# Mutating a minibinder against a RelE/StbE family toxin

The target was an addiction module RelE/StbE family toxin from Nevskiaceae.

Target sequence: MKLRFTNRATRDLQRLRAFIADDNPLAARRKIDVLRRSIRTLLDQPQIGREIDQASGMRQWIAGDYVVRYFIDDQILTVNRIWHGKEERPALG

Starting binder: MKIKLSKKEKKLVDSMAFGLLLSILQSDESKNEKEFSEENLKKILEKFGFDESYFKELKEEVKLYAGEKQ

Predicted starting complex, target first:
Amino acid sequence: MKLRFTNRATRDLQRLRAFIADDNPLAARRKIDVLRRSIRTLLDQPQIGREIDQASGMRQWIAGDYVVRYFIDDQILTVNRIWHGKEERPALG
Amino acid sequence: MKIKLSKKEKKLVDSMAFGLLLSILQSDESKNEKEFSEENLKKILEKFGFDESYFKELKEEVKLYAGEKQ
């Protein structure tokens, strides 16, 4: 299974990477590790996401703090979008 | 010629370099075309003060996302 990012997903990843880099060093390392493990898990278990659109075969998977939209075609897993989740956050201080 | 960047400009260039290199490595272009594009990016980054050590680290990071892993 090969991993690929659309142009939109590449820009998403650029934004997330830049945002993570602005955290304190320890928090940044933990967030980077979660993101890397999430991508690894997705490649190992490509069917882990829920199908959200039958016509395109688009799937969505919530990996900790990240939401990944992707599809699979001919042994290529293509990430279409990736972002930091905006669901159920602790009250902001 | 040397170009001096602010902290904000360095962050922007770093983010753009990441995205461009990821696009190059995952493209369907030939090996020679990819190498040409990588070398051009490396030369531009050197003009902005990002040395070869930076480029090697960036490439290793990008490979984690552009992996050909099976």

All structures and changes in binding described here came from prediction, and none was measured.

## The aromatic positions and their neighbors

Trial 1 combined F18A and Y65M, and the predicted effect was strongly negative. In the starting binder, which served as the first reference, Phe18 on helix 1 lay against the target's Leu13, Gln14 and Arg17. Tyr65 on helix 3 covered the target's Phe5, Leu13 and Ile39. The variant could not be placed reliably. Removing both rings probably cost much of the hydrophobic contact, though their shares could not be separated.

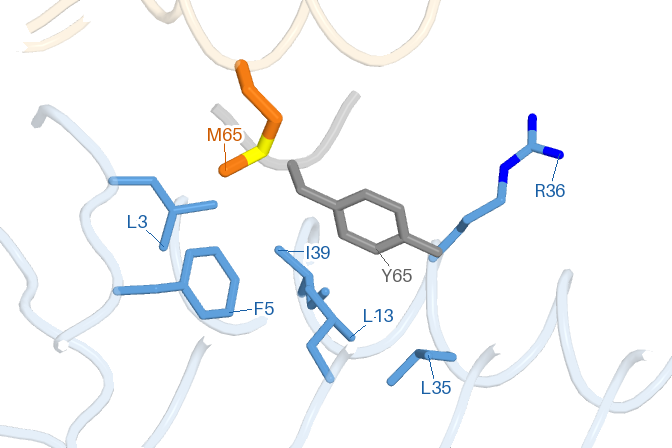
Y65M overlaid on the earlier pose near target Phe5, Leu13 and Ile39, with the old side chain gray, the new one orange and target residues blue. Here and below, any dashes link polar atoms that lie close in one sampled model; the text goes by what most predictions agree on, which may be fewer bonds.

In trial 2, M16E was predicted to bind far more weakly. The binder's Met16, on helix 1, had only grazed the target's Gln14, and the variant had no dependable pose. So slight a contact did not explain so large a drop.

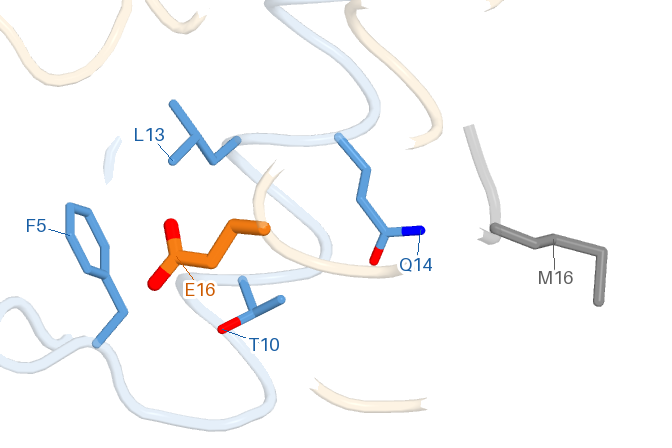
M16E overlaid on the earlier pose, with target Phe5, Thr10, Leu13 and Gln14.

Trial 3 paired D14L with L64A and gave an expected weaker binder. Asp14 on helix 1 had formed a salt bridge with the target's Arg17, while Leu64 on helix 3 had rested on the target's Arg36. The new pose was uncertain. Leucine cannot pair with a charge and alanine has little reach, so either mutation could have hurt.

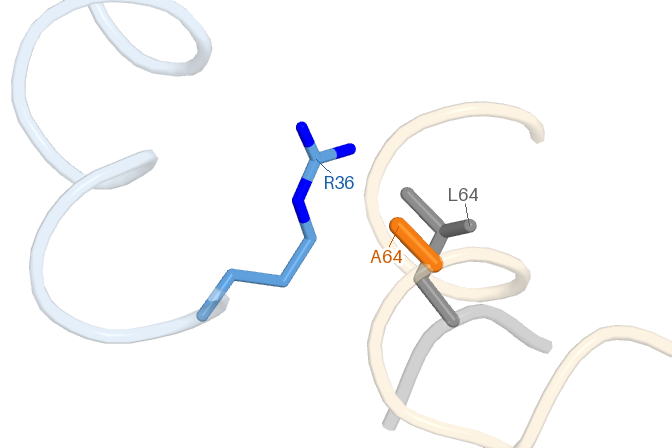
L64A beside target Arg36.

Q26W, in trial 4, made the design less likely to bind, by the model. Gln26 on helix 1 had leaned on the target's Phe5 and hydrogen-bonded to its backbone. No reliable pose emerged with tryptophan, which may have been a poor substitute for a slender amide beside the target's strand.

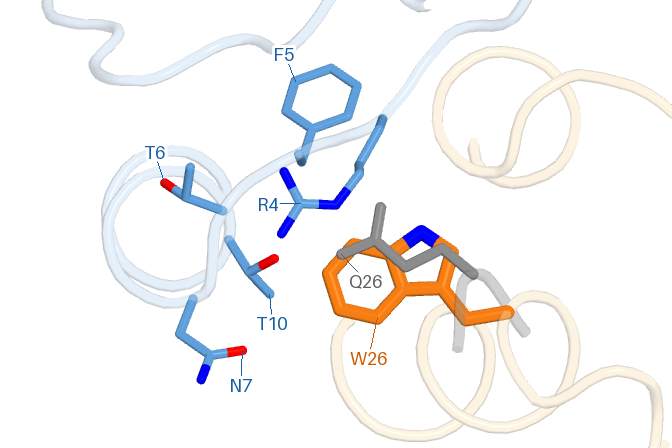
Q26W with target Arg4, Phe5, Thr6, Asn7 and Thr10.

Trial 5 brought together M16E, L64E and Y65W, and the variant was predicted to bind more tightly. Glu16 formed a salt bridge with the target's Arg11, and Glu64 replaced simple packing on Arg36 with a salt bridge. Trp65 kept the target's Phe5 and Leu13, gave up Ile39, and reached Ile32, Leu35 and Arg36. The binder's Lys69 also no longer sat near the like-charged target Arg40.

Acids facing arginines and a broader ring on a hydrophobic patch both made chemical sense, but no single mutation could take the credit. M16E had done badly alone, so its effect may have depended on the other two, or been outweighed by them. All three entered the new reference.

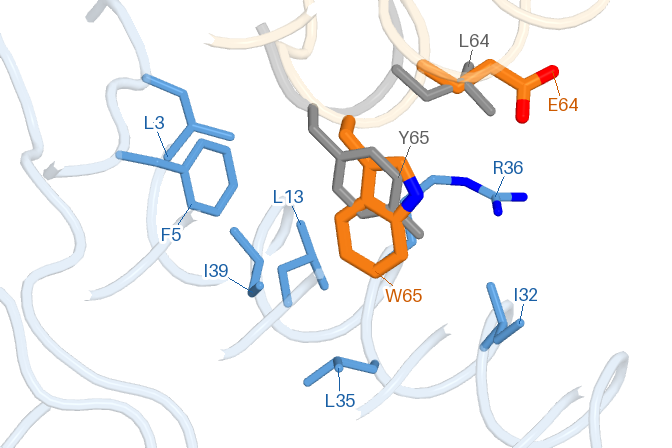
Y65W and L64E with target Phe5, Leu13, Ile32, Leu35, Arg36 and Ile39.

## Helix 1 and the C-terminal tail

Trial 6 tested F18L alone, with a sharply negative predicted effect. The binder's Phe18 had spanned the target's Leu13, Gln14 and Arg17, and the leucine variant could not be positioned with confidence. Since leucine is also hydrophobic, the ring's size and flat face were probably what mattered.

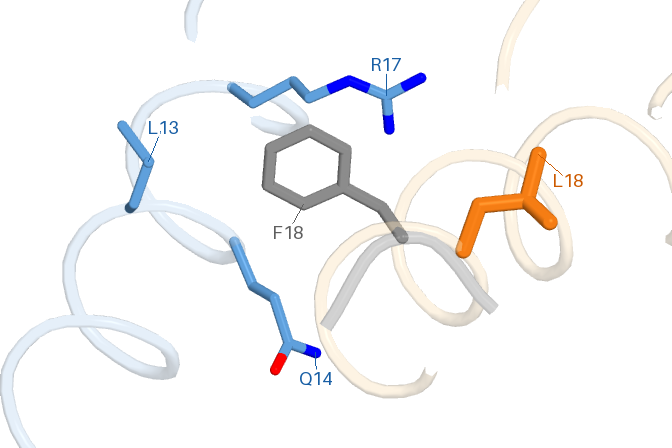
F18L overlaid on the earlier pose, with target Leu13, Gln14 and Arg17.

With K69D, trial 7 produced an expected stronger binder. Neither the reference's lysine nor the new aspartate held a lasting target contact from this position in the tail. Elsewhere, the binder's Glu64 gained a salt bridge with the target's Arg29, and its Gln26 lost a backbone hydrogen bond to the target's Arg4. A more negative tail may have suited the arginine-rich surface, though no direct contact showed this. Asp69 was carried forward.

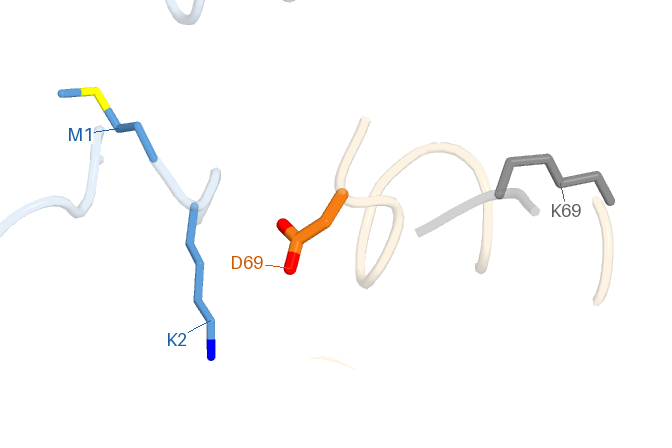
K69D with target Met1 and Lys2, the old binder overlaid on the new pose.

Trial 8, G19D, was predicted to bind much more weakly. Gly19 on helix 1 had just brushed the target's Thr10 and Gln14, whereas aspartate hydrogen-bonded to Thr10 and pressed against Gln14. However, the binder's Ser15 traded its hydrogen bond to the Gln14 backbone for simple packing, and Glu64 lost the target's Arg29. The added side chain probably disturbed a close fit between the helices, at a cost its own contacts did not repay.

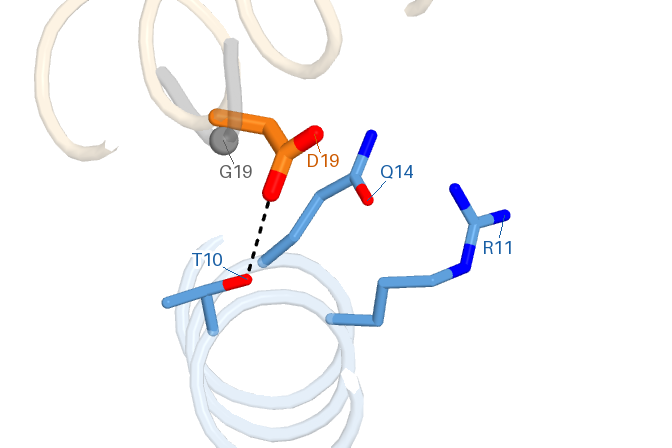
G19D with target Thr10, Arg11 and Gln14.

F18L and D69L together, in trial 9, left the design far less likely to bind, by the model, and without a trustworthy pose. The binder again lost the ring that lay on the target's Leu13, Gln14 and Arg17, while Asp69 had no stable contact to lose. F18L had been very damaging alone, so little could be inferred about Leu69.

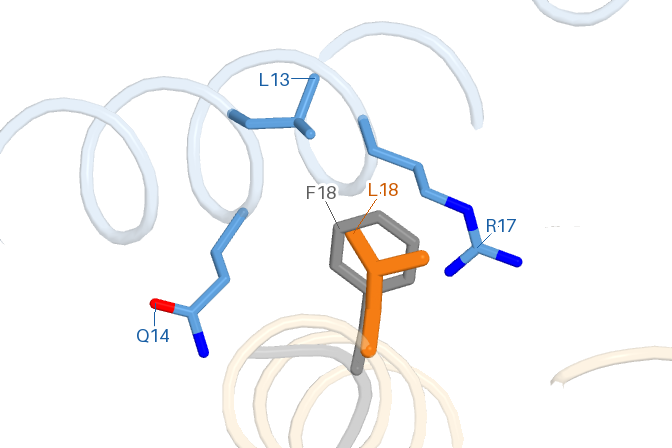
F18L with target Leu13, Gln14 and Arg17.

For trial 10, S15R with F18A, the predicted effect was heavily negative. Ser15 on helix 1 had hydrogen-bonded to the backbone of the target's Gln14, beside the patch covered by the binder's Phe18. The pose could not be resolved. Losing the ring might have been enough, although a long cation near the target's arginines could have added to the cost.

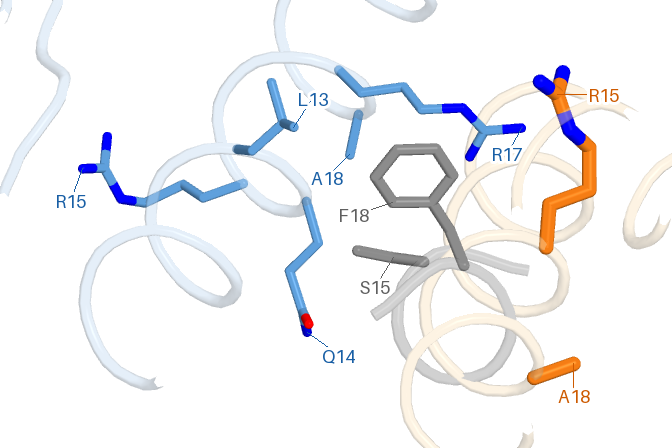
F18A and S15R overlaid on the earlier pose, with target Leu13, Gln14, Arg15, Arg17 and Ala18.

Trial 11 combined E16D and Q26R, and a much weaker binder was expected. In this reference, Glu16 hydrogen-bonded to the target's Gln14, and Gln26 still held the ring and backbone of the target's Phe5. The variant's placement was unreliable. Aspartate may have been too short, or arginine unwelcome near the target's Arg4, but the trial could not distinguish these.

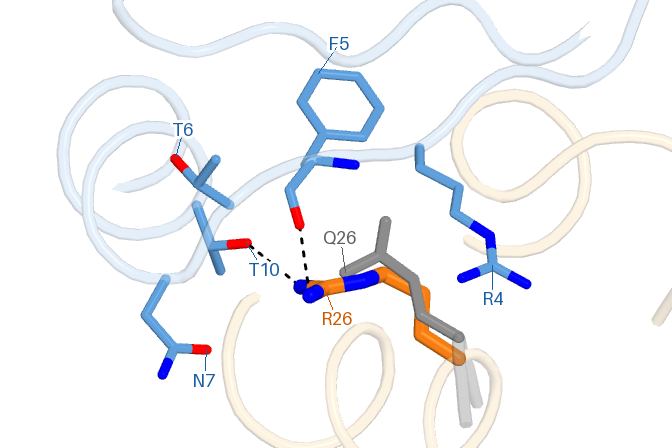
Q26R with target Arg4, Phe5, Thr6, Asn7 and Thr10.

## Helix 3, the tail and the face toward Thr10

E64I, in trial 12, was predicted to bind more weakly. The binder's Glu64 had formed salt bridges with the target's Arg29 and Arg36, despite lying near the like-charged Asp33. Isoleucine kept only the packing against Arg36. This suggested that the charge pairing was worth more than relief from the nearby acid.

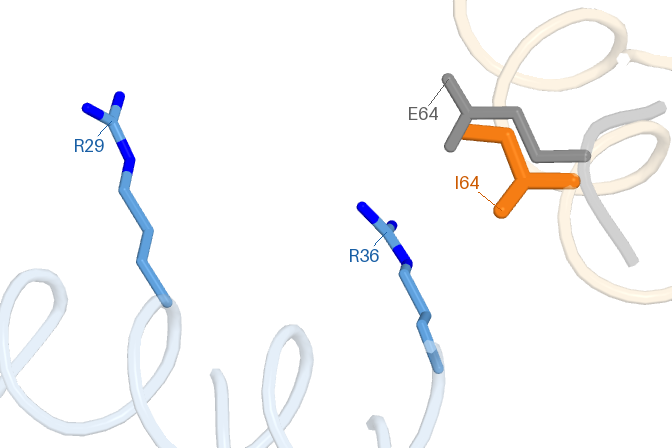
E64I with target Arg29 and Arg36.

Trial 13 introduced L58Y on helix 3, and the predicted effect was negative. Tyrosine, like leucine, only skimmed the target's Arg17. Meanwhile, the binder's Phe18 lost contact with the target's Gln14, and Glu64 moved away from both Arg29 and Asp33. The larger side chain seemed to shift other contacts without adding a useful one.

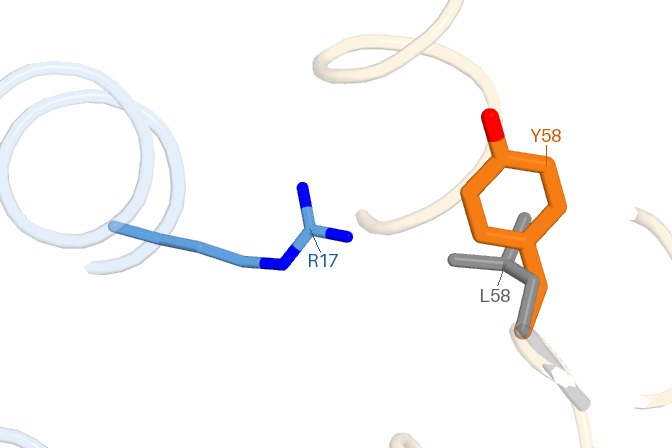
L58Y beside target Arg17.

Trial 14 made E16G, L22Q and Q70L at once, leaving the design much less likely to bind, by the model. Glu16 had hydrogen-bonded to the target's Gln14, Leu22 on helix 1 had sat against the target's Thr10, and the terminal Gln70 had no regular partner. No credible pose was found. Glycine can loosen a helix and glutamine makes a hydrophobic contact polar, so both were plausible causes.

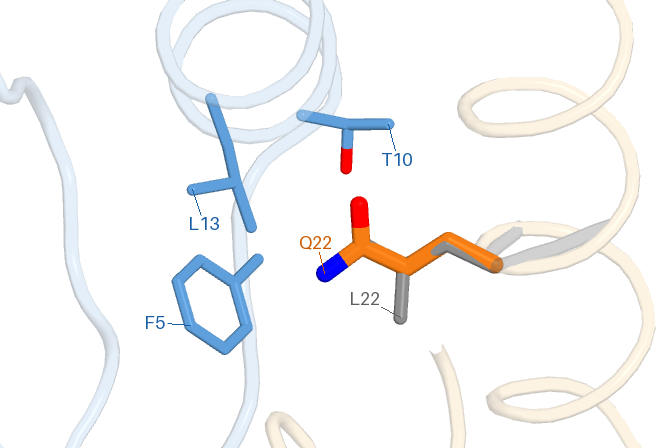
L22Q with target Phe5, Thr10 and Leu13.

In trial 15, D69E left predicted binding essentially unchanged. Neither acid engaged the target consistently, which fitted the idea that charge mattered more than length in the binder's tail. The reference kept Asp69.

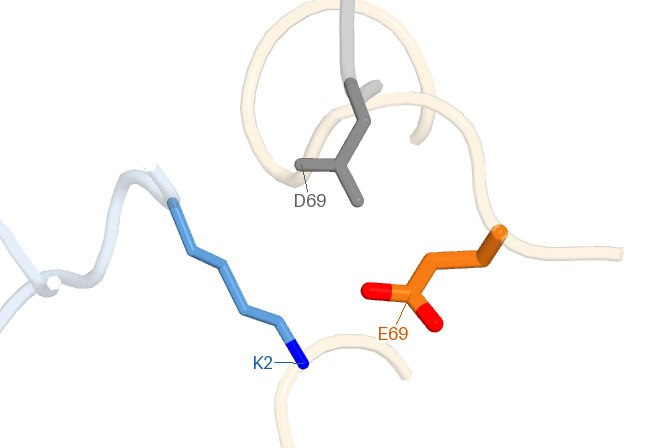
D69E near target Lys2, the old binder overlaid on the new pose.

## The strand edge, Arg17 and the periphery

Trial 16 paired S23T with A66I, and tighter binding was predicted. On helix 1, Ser23 had lightly touched the target's Asn7 and Thr10, while threonine grazed only Thr10. On helix 3, Ile66 was as marginal a neighbor of the target's Leu3 as alanine had been. The gains appeared at the target's Arg4, which recovered its backbone hydrogen bond with the binder's Gln26 and formed a salt bridge with the binder's loop residue Asp28. The bulkier side chains may have settled the binder against this strand, though neither was tested alone. Both joined the reference.

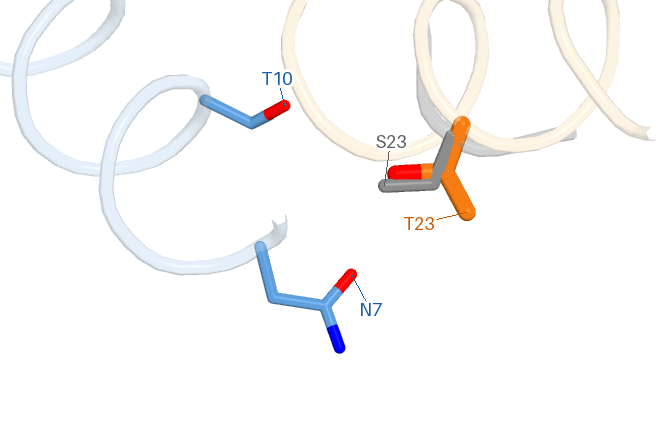
S23T with target Asn7 and Thr10.

K11Y and G19R, in trial 17, gave an expected weaker binder. Lys11 on helix 1 had formed a salt bridge with the target's Asp22, whereas tyrosine only brushed Ala21 and Asp22. The binder's new Arg19 lay against the target's Thr10, Arg11 and Gln14, placing its charge close to that of Arg11. The lost pair, the repulsion, or crowding of the kind suspected with G19D could each have contributed.

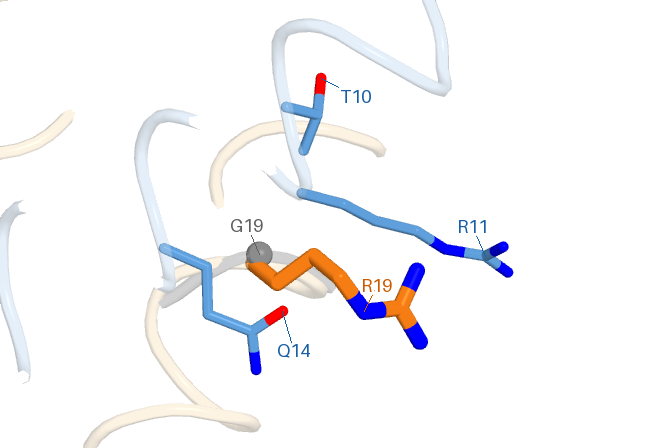
G19R with target Thr10, Arg11 and Gln14.

Trial 18 was E61P, with a large negative predicted effect. Glu61 on helix 3 had both packed against the target's Arg17 and formed a salt bridge with it. The proline variant had no convincing pose. Proline removes the charge and a backbone hydrogen-bond donor, so damage to the helix may have compounded the lost pairing.

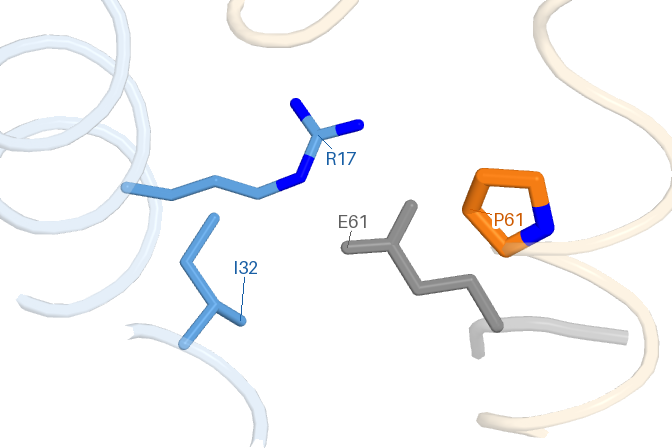
E61P overlaid on the earlier pose, with target Arg17 and Ile32.

In trial 19, S6N and N32E had a roughly neutral predicted effect. Binder positions 6, in a loop, and 32, on helix 2, made no persistent target contact before or after. The binder's Trp65 lost contact with the target's Ile39, with little apparent consequence. Neither mutation was kept.

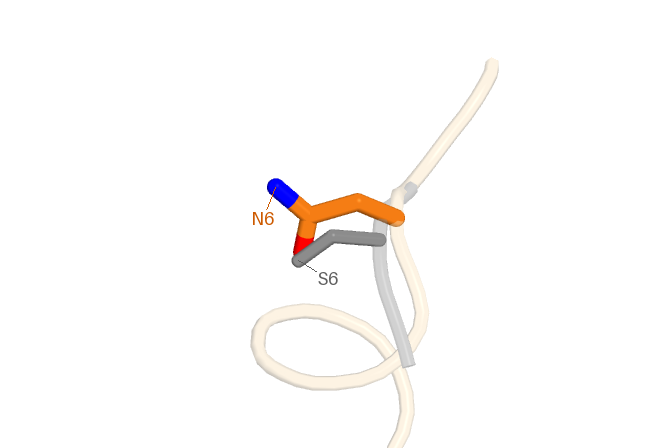
S6N, with no target residue close enough to be drawn.

## What the target wants from a binder

The best design was the reference from trial 16, carrying M16E, S23T, L64E, Y65W, A66I and K69D. It had a confidently modelled interface and was predicted to bind far more tightly than the starting binder.

Final binder: MKIKLSKKEKKLVDSEAFGLLLTILQSDESKNEKEFSEENLKKILEKFGFDESYFKELKEEVKEWIGEDQ

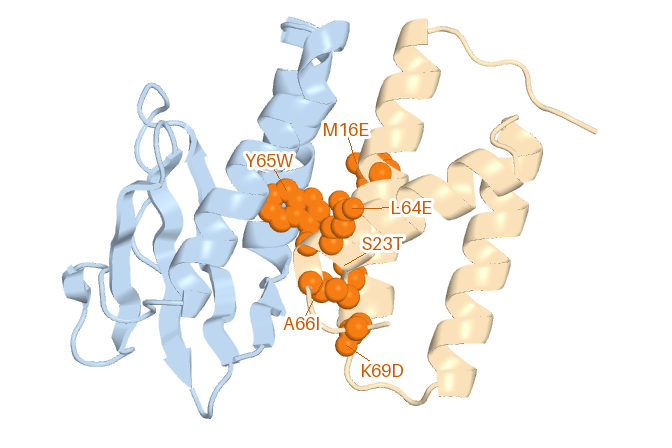
The whole final complex, with the target pale blue, the binder pale orange and side chains that differ from the start as orange spheres.

The predictions favored two aromatic anchors on the binder. Phe18 covered the target's Leu13, Gln14 and Arg17, and even leucine was a poor replacement. Trp65 lay across the target's Phe5, Leu13, Leu35, Arg36 and Ile39, although its benefit was never isolated. The binder's Leu22 added hydrophobic contact with Phe5 and Thr10.

Around that core, the favored design met the target's arginines with acids: Asp14 and Glu61 at Arg17, Glu64 at Arg36, and Asp28 at Arg4. The binder's Lys11 answered the target's Asp22. An acid at binder position 69 was also preferred to lysine, even without a direct partner.

Elsewhere, the predictions favored keeping the binder's Ser15 and Gly19 small against the target's Gln14, and its Gln26 in place to hydrogen-bond with the backbone of Arg4 and Phe5. They argued against shrinking Phe18, putting a charged side chain at 19, adding bulk at 26 or 58, placing proline at 61, or giving up the acid at 64.